User: How can a binder hold a site that mixes greasy side chains, lysines and a strand backbone able to make hydrogen bonds? The target is a DUF538 domain-containing protein from flowering plants (Mesangiospermae), and the binder is a 90-residue minibinder.

Target: MASKEDERAGAEIVSGHEACQRHSIELLEELGFPRGVMPLKELVECGRVRETGFVWMKQKKPYEHFFKGTNTRVSYAAEVTAYVEKFKMKKMSGVKSKQMMLWVPITEMSIEDEKSSKIYFKTPMGIGKSFPISAFMEEEEEEEKEDEKKKSVENSILVVHN

Starting binder: QSFLEEALEELRQYLLLAIAWYRDDPDNFSFDEDDDDDDYEISDEEYAIARRFFQEFEERINDPELARRLFALFIRFYRRYLRRFRRRNQ

Computed backbone of the complex, before any changes:
Amino acid sequence: MASKEDERAGAEIVSGHEACQRHSIELLEELGFPRGVMPLKELVECGRVRETGFVWMKQKKPYEHFFKGTNTRVSYAAEVTAYVEKFKMKKMSGVKSKQMMLWVPITEMSIEDEKSSKIYFKTPMGIGKSFPISAFMEEEEEEEKEDEKKKSVENSILVVHN
Amino acid sequence: QSFLEEALEELRQYLLLAIAWYRDDPDNFSFDEDDDDDDYEISDEEYAIARRFFQEFEERINDPELARRLFALFIRFYRRYLRRFRRRNQ
């Protein structure tokens, strides 16, 4: 089978934050995941190998996010990789959840079917926890409000300086 | 052995996490109960160590059915770790 270097052979690759963000949103929606489940920042490169389902998302630096809807803190490495299929990401690398003072790797996330209201997240040892999909839709709404707030602040700064 | 101690400490962390998740939100806690039965044989001594180790958690769990299911998960990971350990130290 392919080595790590061969894993990316034939990939569709995009570069730059805006293109990568759009790529990531489209990928998540295609797989049936809410966009808020992967709130990566400062993306520099993303890729997808359609034949195998291998994907990667590369950030400028690691990012730590607090999900209010699940009351969990999640760390995203500079590069996050996975193998994807409809309703499932497997062999995830670069994602950890903070639990009881420890960073616990998350290796899989899945939705049972399109009628499901829950996302299941799994650790390497096979224990896992489900969260309502709506918690990640709440994250999407908060992200949109923060973007509007940032644009308003930037506009206010420009007016003052001009 | 120091490697066995490291393996048990890692497994301890995951068992504590499982107990915490179950107590906090049992309806949304789950784990692999697929019997990917690993036919890796462990010695009676190795099994006894694992059983004695898990006994502490049975009291914390205070739920015999959950304890039985978590022990099955625990022993599966213990076997996998011992298998990898023996391969690397041959």
């Amino acid at each position: 089978m392919a080595s790590k270097e061969d894993e990316r052979a034939g990939a569709e690759i995009v570069s730059g934050h805006e293109a990568c963000q759009r790529h990531s949103i489209e990928l998540l929606e295609e797989l049936g995941f809410p966009r808020g489940v992967m709130p990566l920042k400062e993306l520099v490169e993303c890729g997808r190998v359609r034949e195998t389902g291998f994907v990667w998302m590369k950030q400028k630096k690691p990012y730590e996010h607090f999900f209010k809807g699940t009351n969990t803190r999640v760390s995203y490495a500079a590069e996050v990789t996975a193998y994807v299929e409809k309703f499932k990401m497997k062999k995830m690398s670069g994602v950890k959840s903070k639990q009881m003072m420890l960073w616990v790797p998350i290796t899989e996330m899945s939705i049972e079917d399109e009628k499901s209201s829950k996302i299941y997240f799994k650790t390497p040892m096979g224990i896992g926890k489900s969260f309502p999909i709506s918690a990640f839709m709440e994250e999407e709404e908060e992200e949109e409000k923060e973007d509007e707030k940032k644009k308003s602040v930037e506009n206010s700064i420009l007016v003052v300086h001009n | 052995q120091s490697f066995l101690e490291e393996a048990l400490e890692e497994l301890r962390q995951y068992l504590l996490l499982a107990i915490a998740w179950y107590r906090d939100d049992p309806d949304n806690f789950s784990f692999d109960e697929d019997d990917d039965d690993d036919d890796y044989e462990i010695s009676d001594e190795e099994y006894a160590i694992a059983r004695r180790f898990f006994q502490e958690f049975e009291e914390r769990i205070n739920d015999p059915e959950l304890a039985r299911r978590l022990f099955a998960l625990f022993i599966r990971f213990y076997r996998r770790y011992l298998r990898r350990f023996r391969r690397r130290n041959q």

Model: In general, it has to cover nonpolar surface while giving partners to the polar groups it shields from water. All structures and binding changes here are computed predictions, not measurements. The starting binder meets the site mainly through its first helix, a short strand with flanking loops, and its third helix. Each mutant is built on and compared with the incumbent, the best design so far. Residues numbered above 90 belong to the target.

User: What happens with Asp27 to Ser, Phe31 to His and Phe77 to Leu in the binder?

Model: Loop residue Asp27 grazes target Lys118, strand residue Phe31 rests on Ile127, and Phe77 in the third helix covers Pro124 and Met125. The mutant ranks far worse, and no reliable complex emerges. Weakening two nonpolar contacts may be responsible, but the changes cannot be separated.

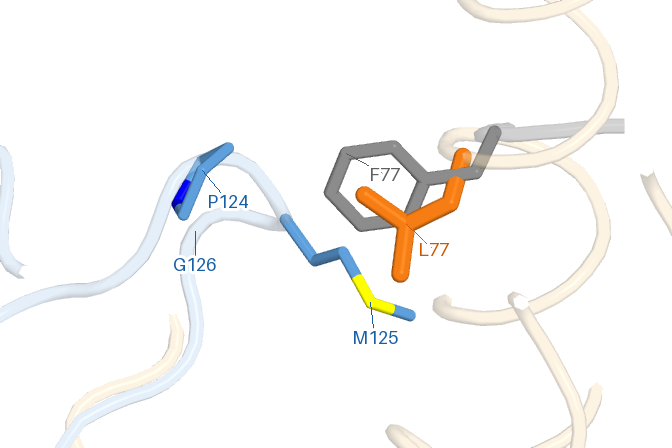
Phe77 to Leu beside target Pro124, Met125 and Gly126, with the old side chain gray, the new one orange and target residues blue. The close-ups each come from a single predicted structure, whose polar contacts are dashed; the text follows the consensus of the predictions, so the two can differ.

User: What about Leu17 to Gln alone?

Model: Leu17, in the first helix, lies against target Gln99, Val104 and Ile127. Predicted affinity falls sharply. Gln17 keeps Gln99 and Val104 but loses Ile127, and binder Tyr14 loses Thr123, although Asp25 reaches Lys129 and Leu73 reaches Ile127. In these surroundings, the amide probably gives up water without a hydrogen bond in return.

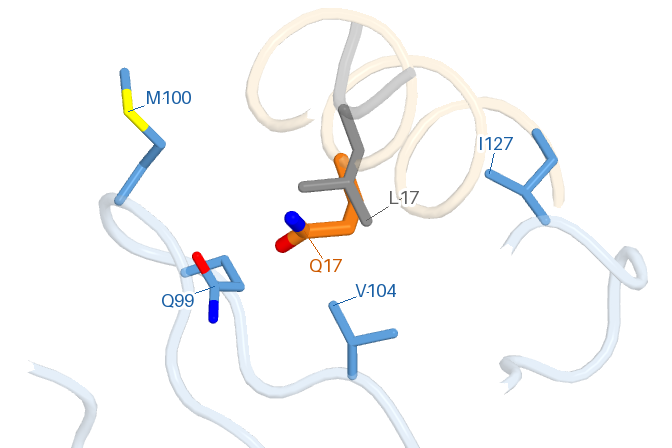
Leu17 to Gln with target Gln99, Met100, Val104 and Ile127.

User: And Tyr14 to Leu, Leu73 to Asn and Phe77 to Trp?

Model: Tyr14, in the first helix, spans target Thr123, Pro124, Met125 and Ile127. In the third helix, Leu73 brushes Met125 and Ile127, while Phe77 covers Pro124 and Met125. This mutant scores below the incumbent. Leu14 keeps only Pro124 and Met125, Trp77 touches the same pair, and Asn73 hydrogen-bonds to the Met125 backbone. Binder Leu17 also loses Ile127, and Trp21 loses its hydrogen bond to Gln99. The first helix may lose more than the third gains.

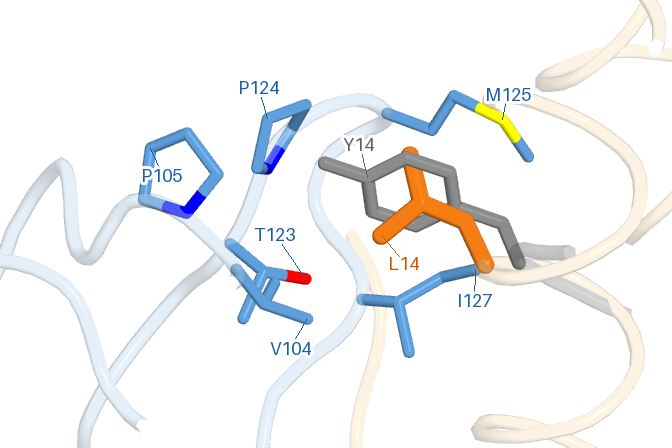
Tyr14 to Leu near target Thr123, Pro124, Met125 and Ile127.

User: What does Ala48 to Arg do?

Model: Ala48 sits in the second helix, with no lasting contact to the target. The change is predicted to destabilize the complex. Arg48 makes no lasting contact either, so the interface does not explain the result.

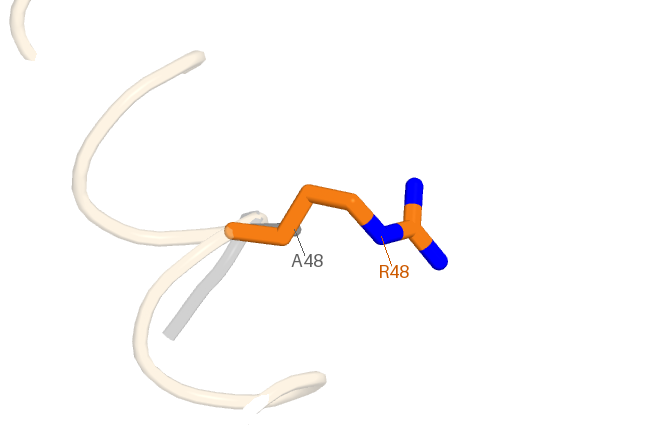
Ala48 to Arg, with the old binder overlaid on the new pose and no target residue near enough to draw.

User: How does Phe31 to Leu fare?

Model: Phe31 projects from the binder's strand onto target Ile127. Predicted affinity rises, and this mutant becomes the incumbent. Leu31 still meets Ile127. A smaller nonpolar side chain may fit more comfortably, though the unchanged partner leaves the reason open.

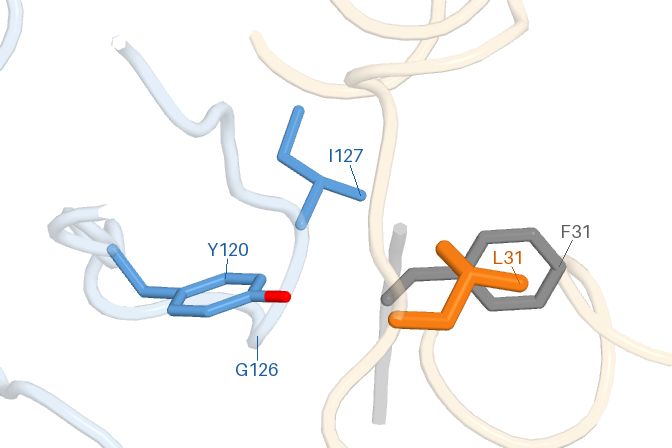
Phe31 to Leu with target Tyr120, Gly126 and Ile127.

User: What about Tyr14 to Lys, Ala18 to Val and Arg76 to Lys?

Model: Tyr14 covers target Thr123 through Met125 and Ile127, and Ala18, a helical turn along, also meets Ile127. Arg76, in the third helix, skims Met125 and Gly126. The mutant scores far below the incumbent and cannot be placed confidently on the target. A partly buried positive charge at 14 or crowding at 18 could contribute.

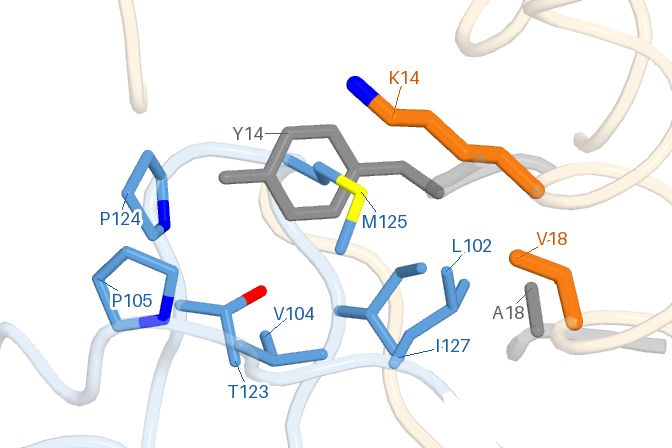
Tyr14 to Lys and Ala18 to Val near target Thr123, Pro124, Met125 and Ile127.

User: What does Leu17 to Gln do with Leu31 in place?

Model: Here Leu17 touches target Gln99, Met100, Val104 and Ile127. The mutant ranks worse. Gln17 retains only Gln99 and Val104, while binder Tyr14 trades Thr123 for Val104 and Pro105. Again, nonpolar contact seems to be lost with no hydrogen bond to compensate.

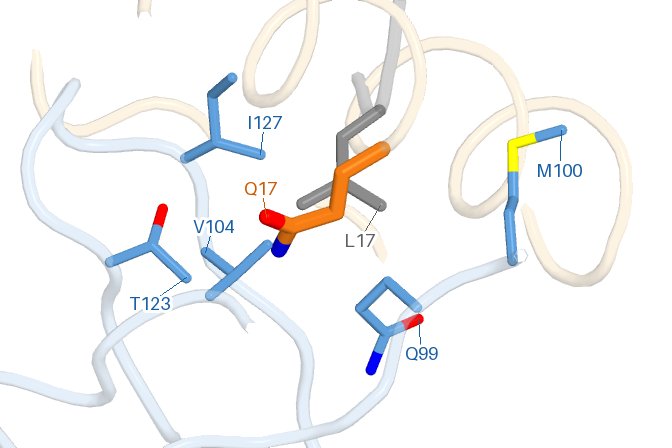
Leu17 to Gln among target Gln99, Met100, Val104, Thr123 and Ile127.

User: And Phe74 to His?

Model: Phe74, in the third helix, makes only glancing contact with target Met125. Predicted affinity falls. His74 touches Met125 just as lightly, so the contacts offer little explanation. The more polar ring might disturb the binder's own packing.

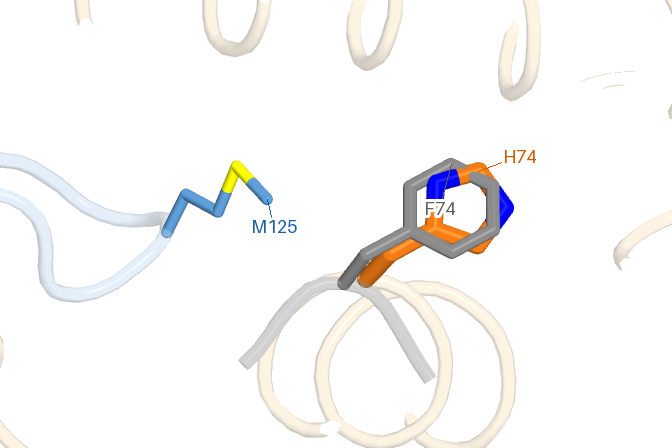
Phe74 to His beside target Met125.

User: What about Gln13 to Gly, Tyr14 to Glu and Leu17 to Gln?

Model: All three lie in the first helix. Gln13 rests on target Leu102, Tyr14 on Thr123 through Met125 and Ile127, and Leu17 on Gln99, Met100, Val104 and Ile127. The combination ranks better, and all three changes join Leu31 in the incumbent.

Gly13 only grazes Leu102 and Val104. Glu14 hydrogen-bonds to Thr123 and the Met125 backbone while still lying against Met125. Gln17 keeps Val104 and hydrogen-bonds to Ser97. Elsewhere in the binder, Trp21 leaves Gln99 and gains Ile106 and Phe131, Arg12 gains Leu102, and Leu15 loosens from Met125. The helix plausibly settles into a position where both new polar groups have partners. That could explain why Gln17 is accommodated here but not alone, though no single change can take the credit.

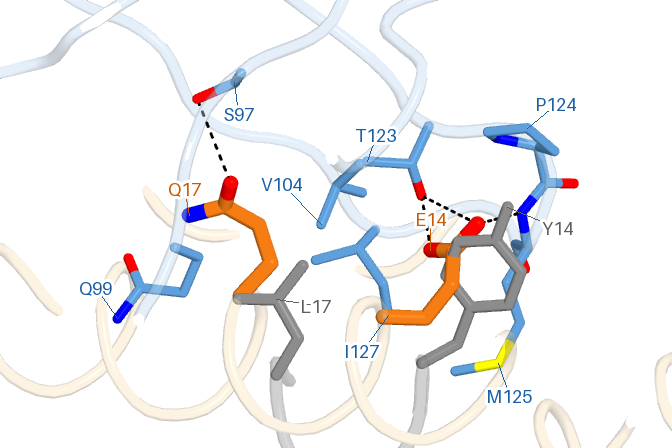
Tyr14 to Glu and Leu17 to Gln with target Ser97, Val104, Thr123 and Met125.

User: How about Ala20 to Gln, Leu73 to Asn and Phe74 to His?

Model: Ala20, in the first helix, touches target Gln99, while Leu73 now rests on Gly126 and Phe74 on Met125. Together the changes are predicted to destabilize the complex. Gln20 keeps Gln99, Asn73 touches Met125 and hydrogen-bonds to its backbone, and His74 hardly reaches it. The salt bridge to Lys129 passes from binder Asp24 to Asp25. His74, already unfavorable alone in an earlier design, is a reasonable suspect.

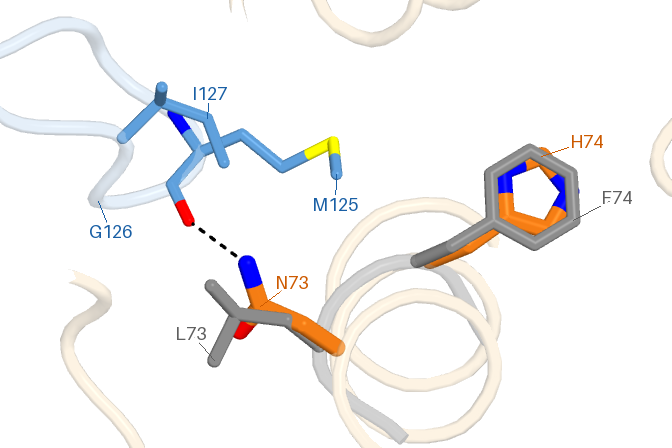
Leu73 to Asn and Phe74 to His near target Met125, Gly126 and Ile127.

User: What happens with Arg12 to Lys, Glu14 to Leu and Ser30 to Thr?

Model: Arg12, in the first helix, leans on target Leu102. Glu14 hydrogen-bonds to Thr123 and the Met125 backbone, and strand residue Ser30 pairs backbone to backbone with Gly128. Predicted affinity falls steeply. Lys12 and Thr30 preserve their predecessors' contacts, but Leu14 merely touches Met125. Losing the glutamate's hydrogen bonds is the likeliest cost, and new packing elsewhere, including binder Trp21 on Phe121, does not make up for it.

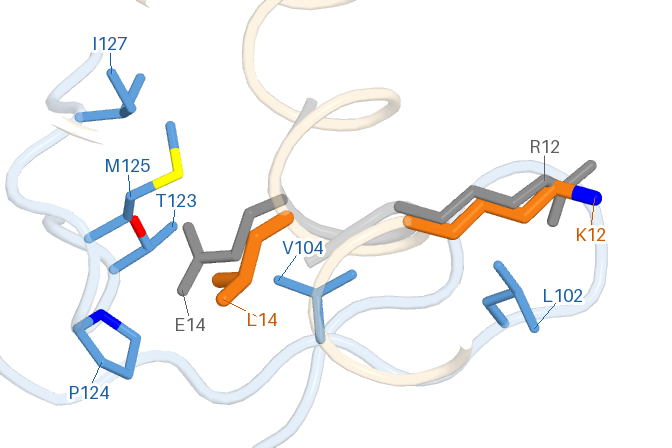
Glu14 to Leu and Arg12 to Lys with target Leu102, Thr123 and Met125.

User: And Leu15 to Lys, Leu73 to Ala and Phe77 to Thr?

Model: Leu15, in the first helix, brushes target Met125, Leu73 meets Gly126, and Phe77 covers Pro124 and Met125. The mutant ranks worse. Lys15 has no persistent target contact, while Ala73 and Thr77 touch only Met125. Binder Ser30 gains a hydrogen bond to Tyr120. The smaller third-helix side chains probably cover the target's nonpolar loop less well.

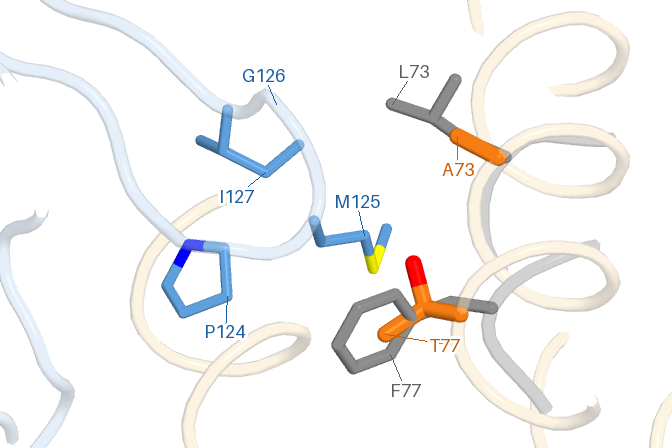
Phe77 to Thr and Leu73 to Ala beside target Pro124 through Ile127.

User: What about Asp27 to Glu, Ser30 to Thr and Gln55 to Ala?

Model: Neither Asp27 in the loop nor Gln55 in the second helix holds the target steadily, and Ser30 pairs with target Gly128. Predicted affinity is essentially unchanged, so the incumbent stays. Glu27 and Ala55 remain uninvolved, and Thr30 keeps the pairing, presumably because it uses the backbone. This also argues against Thr30 causing the steep fall in the mutant with Lys12 and Leu14.

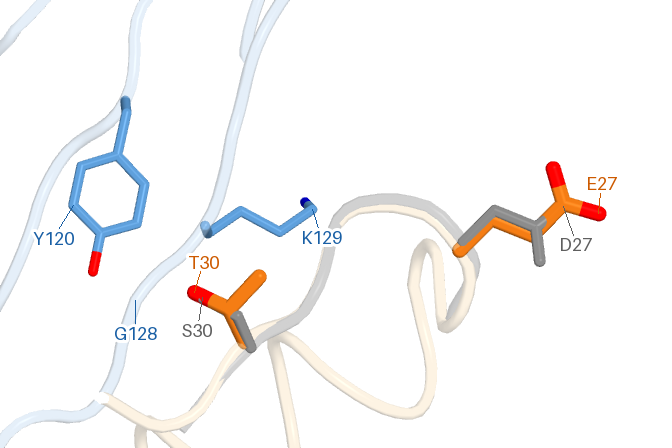
Ser30 to Thr and Asp27 to Glu near target Tyr120, Gly128 and Lys129.

User: How do Glu9 to Ile, Glu14 to Ala and Leu73 to Ile fare?

Model: Glu9, in the first helix, skims target Leu102, Glu14 bonds to Thr123 and the Met125 backbone, and Leu73 meets Gly126. This mutant scores far below the incumbent. Ile9 has no steady partner, Ala14 touches Met125 without hydrogen bonds, and Ile73 only grazes Met125. Binder Phe74 also loses its packing there. The pattern again points to Glu14, although a looser third helix may contribute.

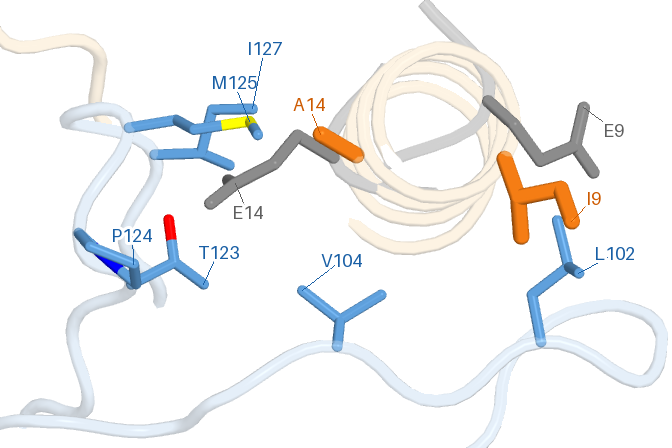
Glu14 to Ala and Glu9 to Ile with target Leu102, Thr123 and Met125.

User: What about Trp21 to Gly, Ser30 to Leu and Phe74 to Arg?

Model: Trp21 reaches from the first helix to target Ile106, Thr123, Ile127, Gly128, Lys129 and Phe131. Ser30 pairs with Gly128, and Phe74 rests on Met125. The mutant ranks far worse, with no trustworthy bound arrangement. Removing the broad indole ring is a likely cause, though the other changes could add to it.

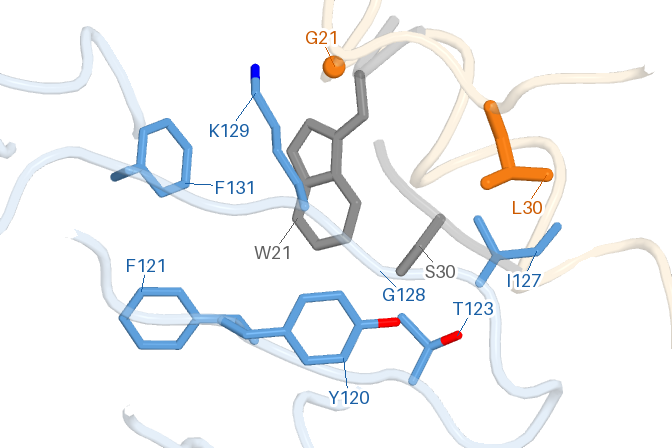
Trp21 to Gly and Ser30 to Leu among target Thr123, Ile127, Gly128, Lys129 and Phe131.

User: And Ala18 to Leu?

Model: The methyl group of Ala18 sits against target Ile127. The change is predicted to destabilize the complex severely, leaving no dependable structure to inspect. There is probably no room for a larger side chain, which also fits the earlier mutant containing Val18.

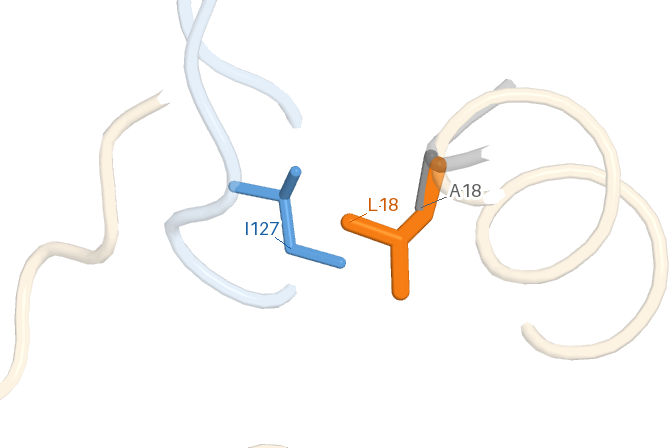
Ala18 to Leu beside target Ile127.

User: Which design comes out best overall?

Model: The one carrying Gln13 to Gly, Tyr14 to Glu, Leu17 to Gln and Phe31 to Leu. It ranks far better than the start, and its interface is predicted with confidence.

Final binder: QSFLEEALEELRGELLQAIAWYRDDPDNFSLDEDDDDDDYEISDEEYAIARRFFQEFEERINDPELARRLFALFIRFYRRYLRRFRRRNQ

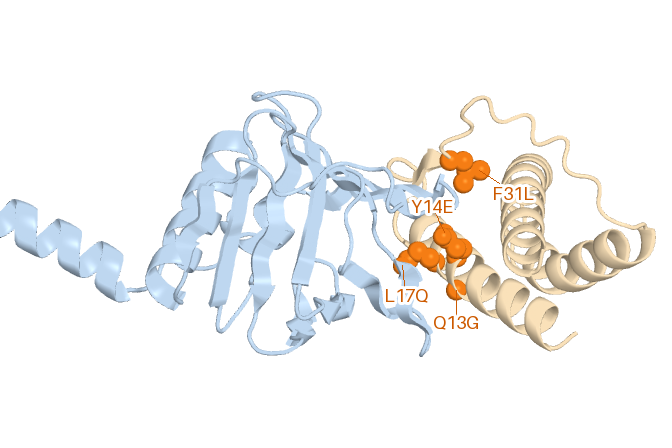
The final complex, with the target pale blue, the binder pale orange and side chains that differ from the start as orange spheres.

User: So what does this target want from a binder?

Model: The predictions favor a first helix with a large aromatic at 21 and a small alanine at 18, both against target Ile127. They favor Glu14 bonding to Thr123 and the Met125 backbone, and Gln17 bonding to Ser97, as a set with Gly13. Without those companions, leucine is preferred at 17.

In the modelled complex, binder Asn28, Ser30 and Asp32 pair with the backbones of target Ser130, Gly128 and Gly126, while Asp24 and Asp32 form salt bridges to Lys129 and Lys122. Position 30 tolerates threonine, and leucine outranks phenylalanine at 31. Sizeable nonpolar residues are favored at 73, 74 and 77, over target Pro124 through Gly126, though that evidence comes mostly from combined changes.

The predictions argue against bulk at 18, an unpartnered amide at 17 and histidine at 74. Less directly, they disfavor leucine, alanine or lysine at 14, removing the ring at 21, and shrinking the third helix's nonpolar face.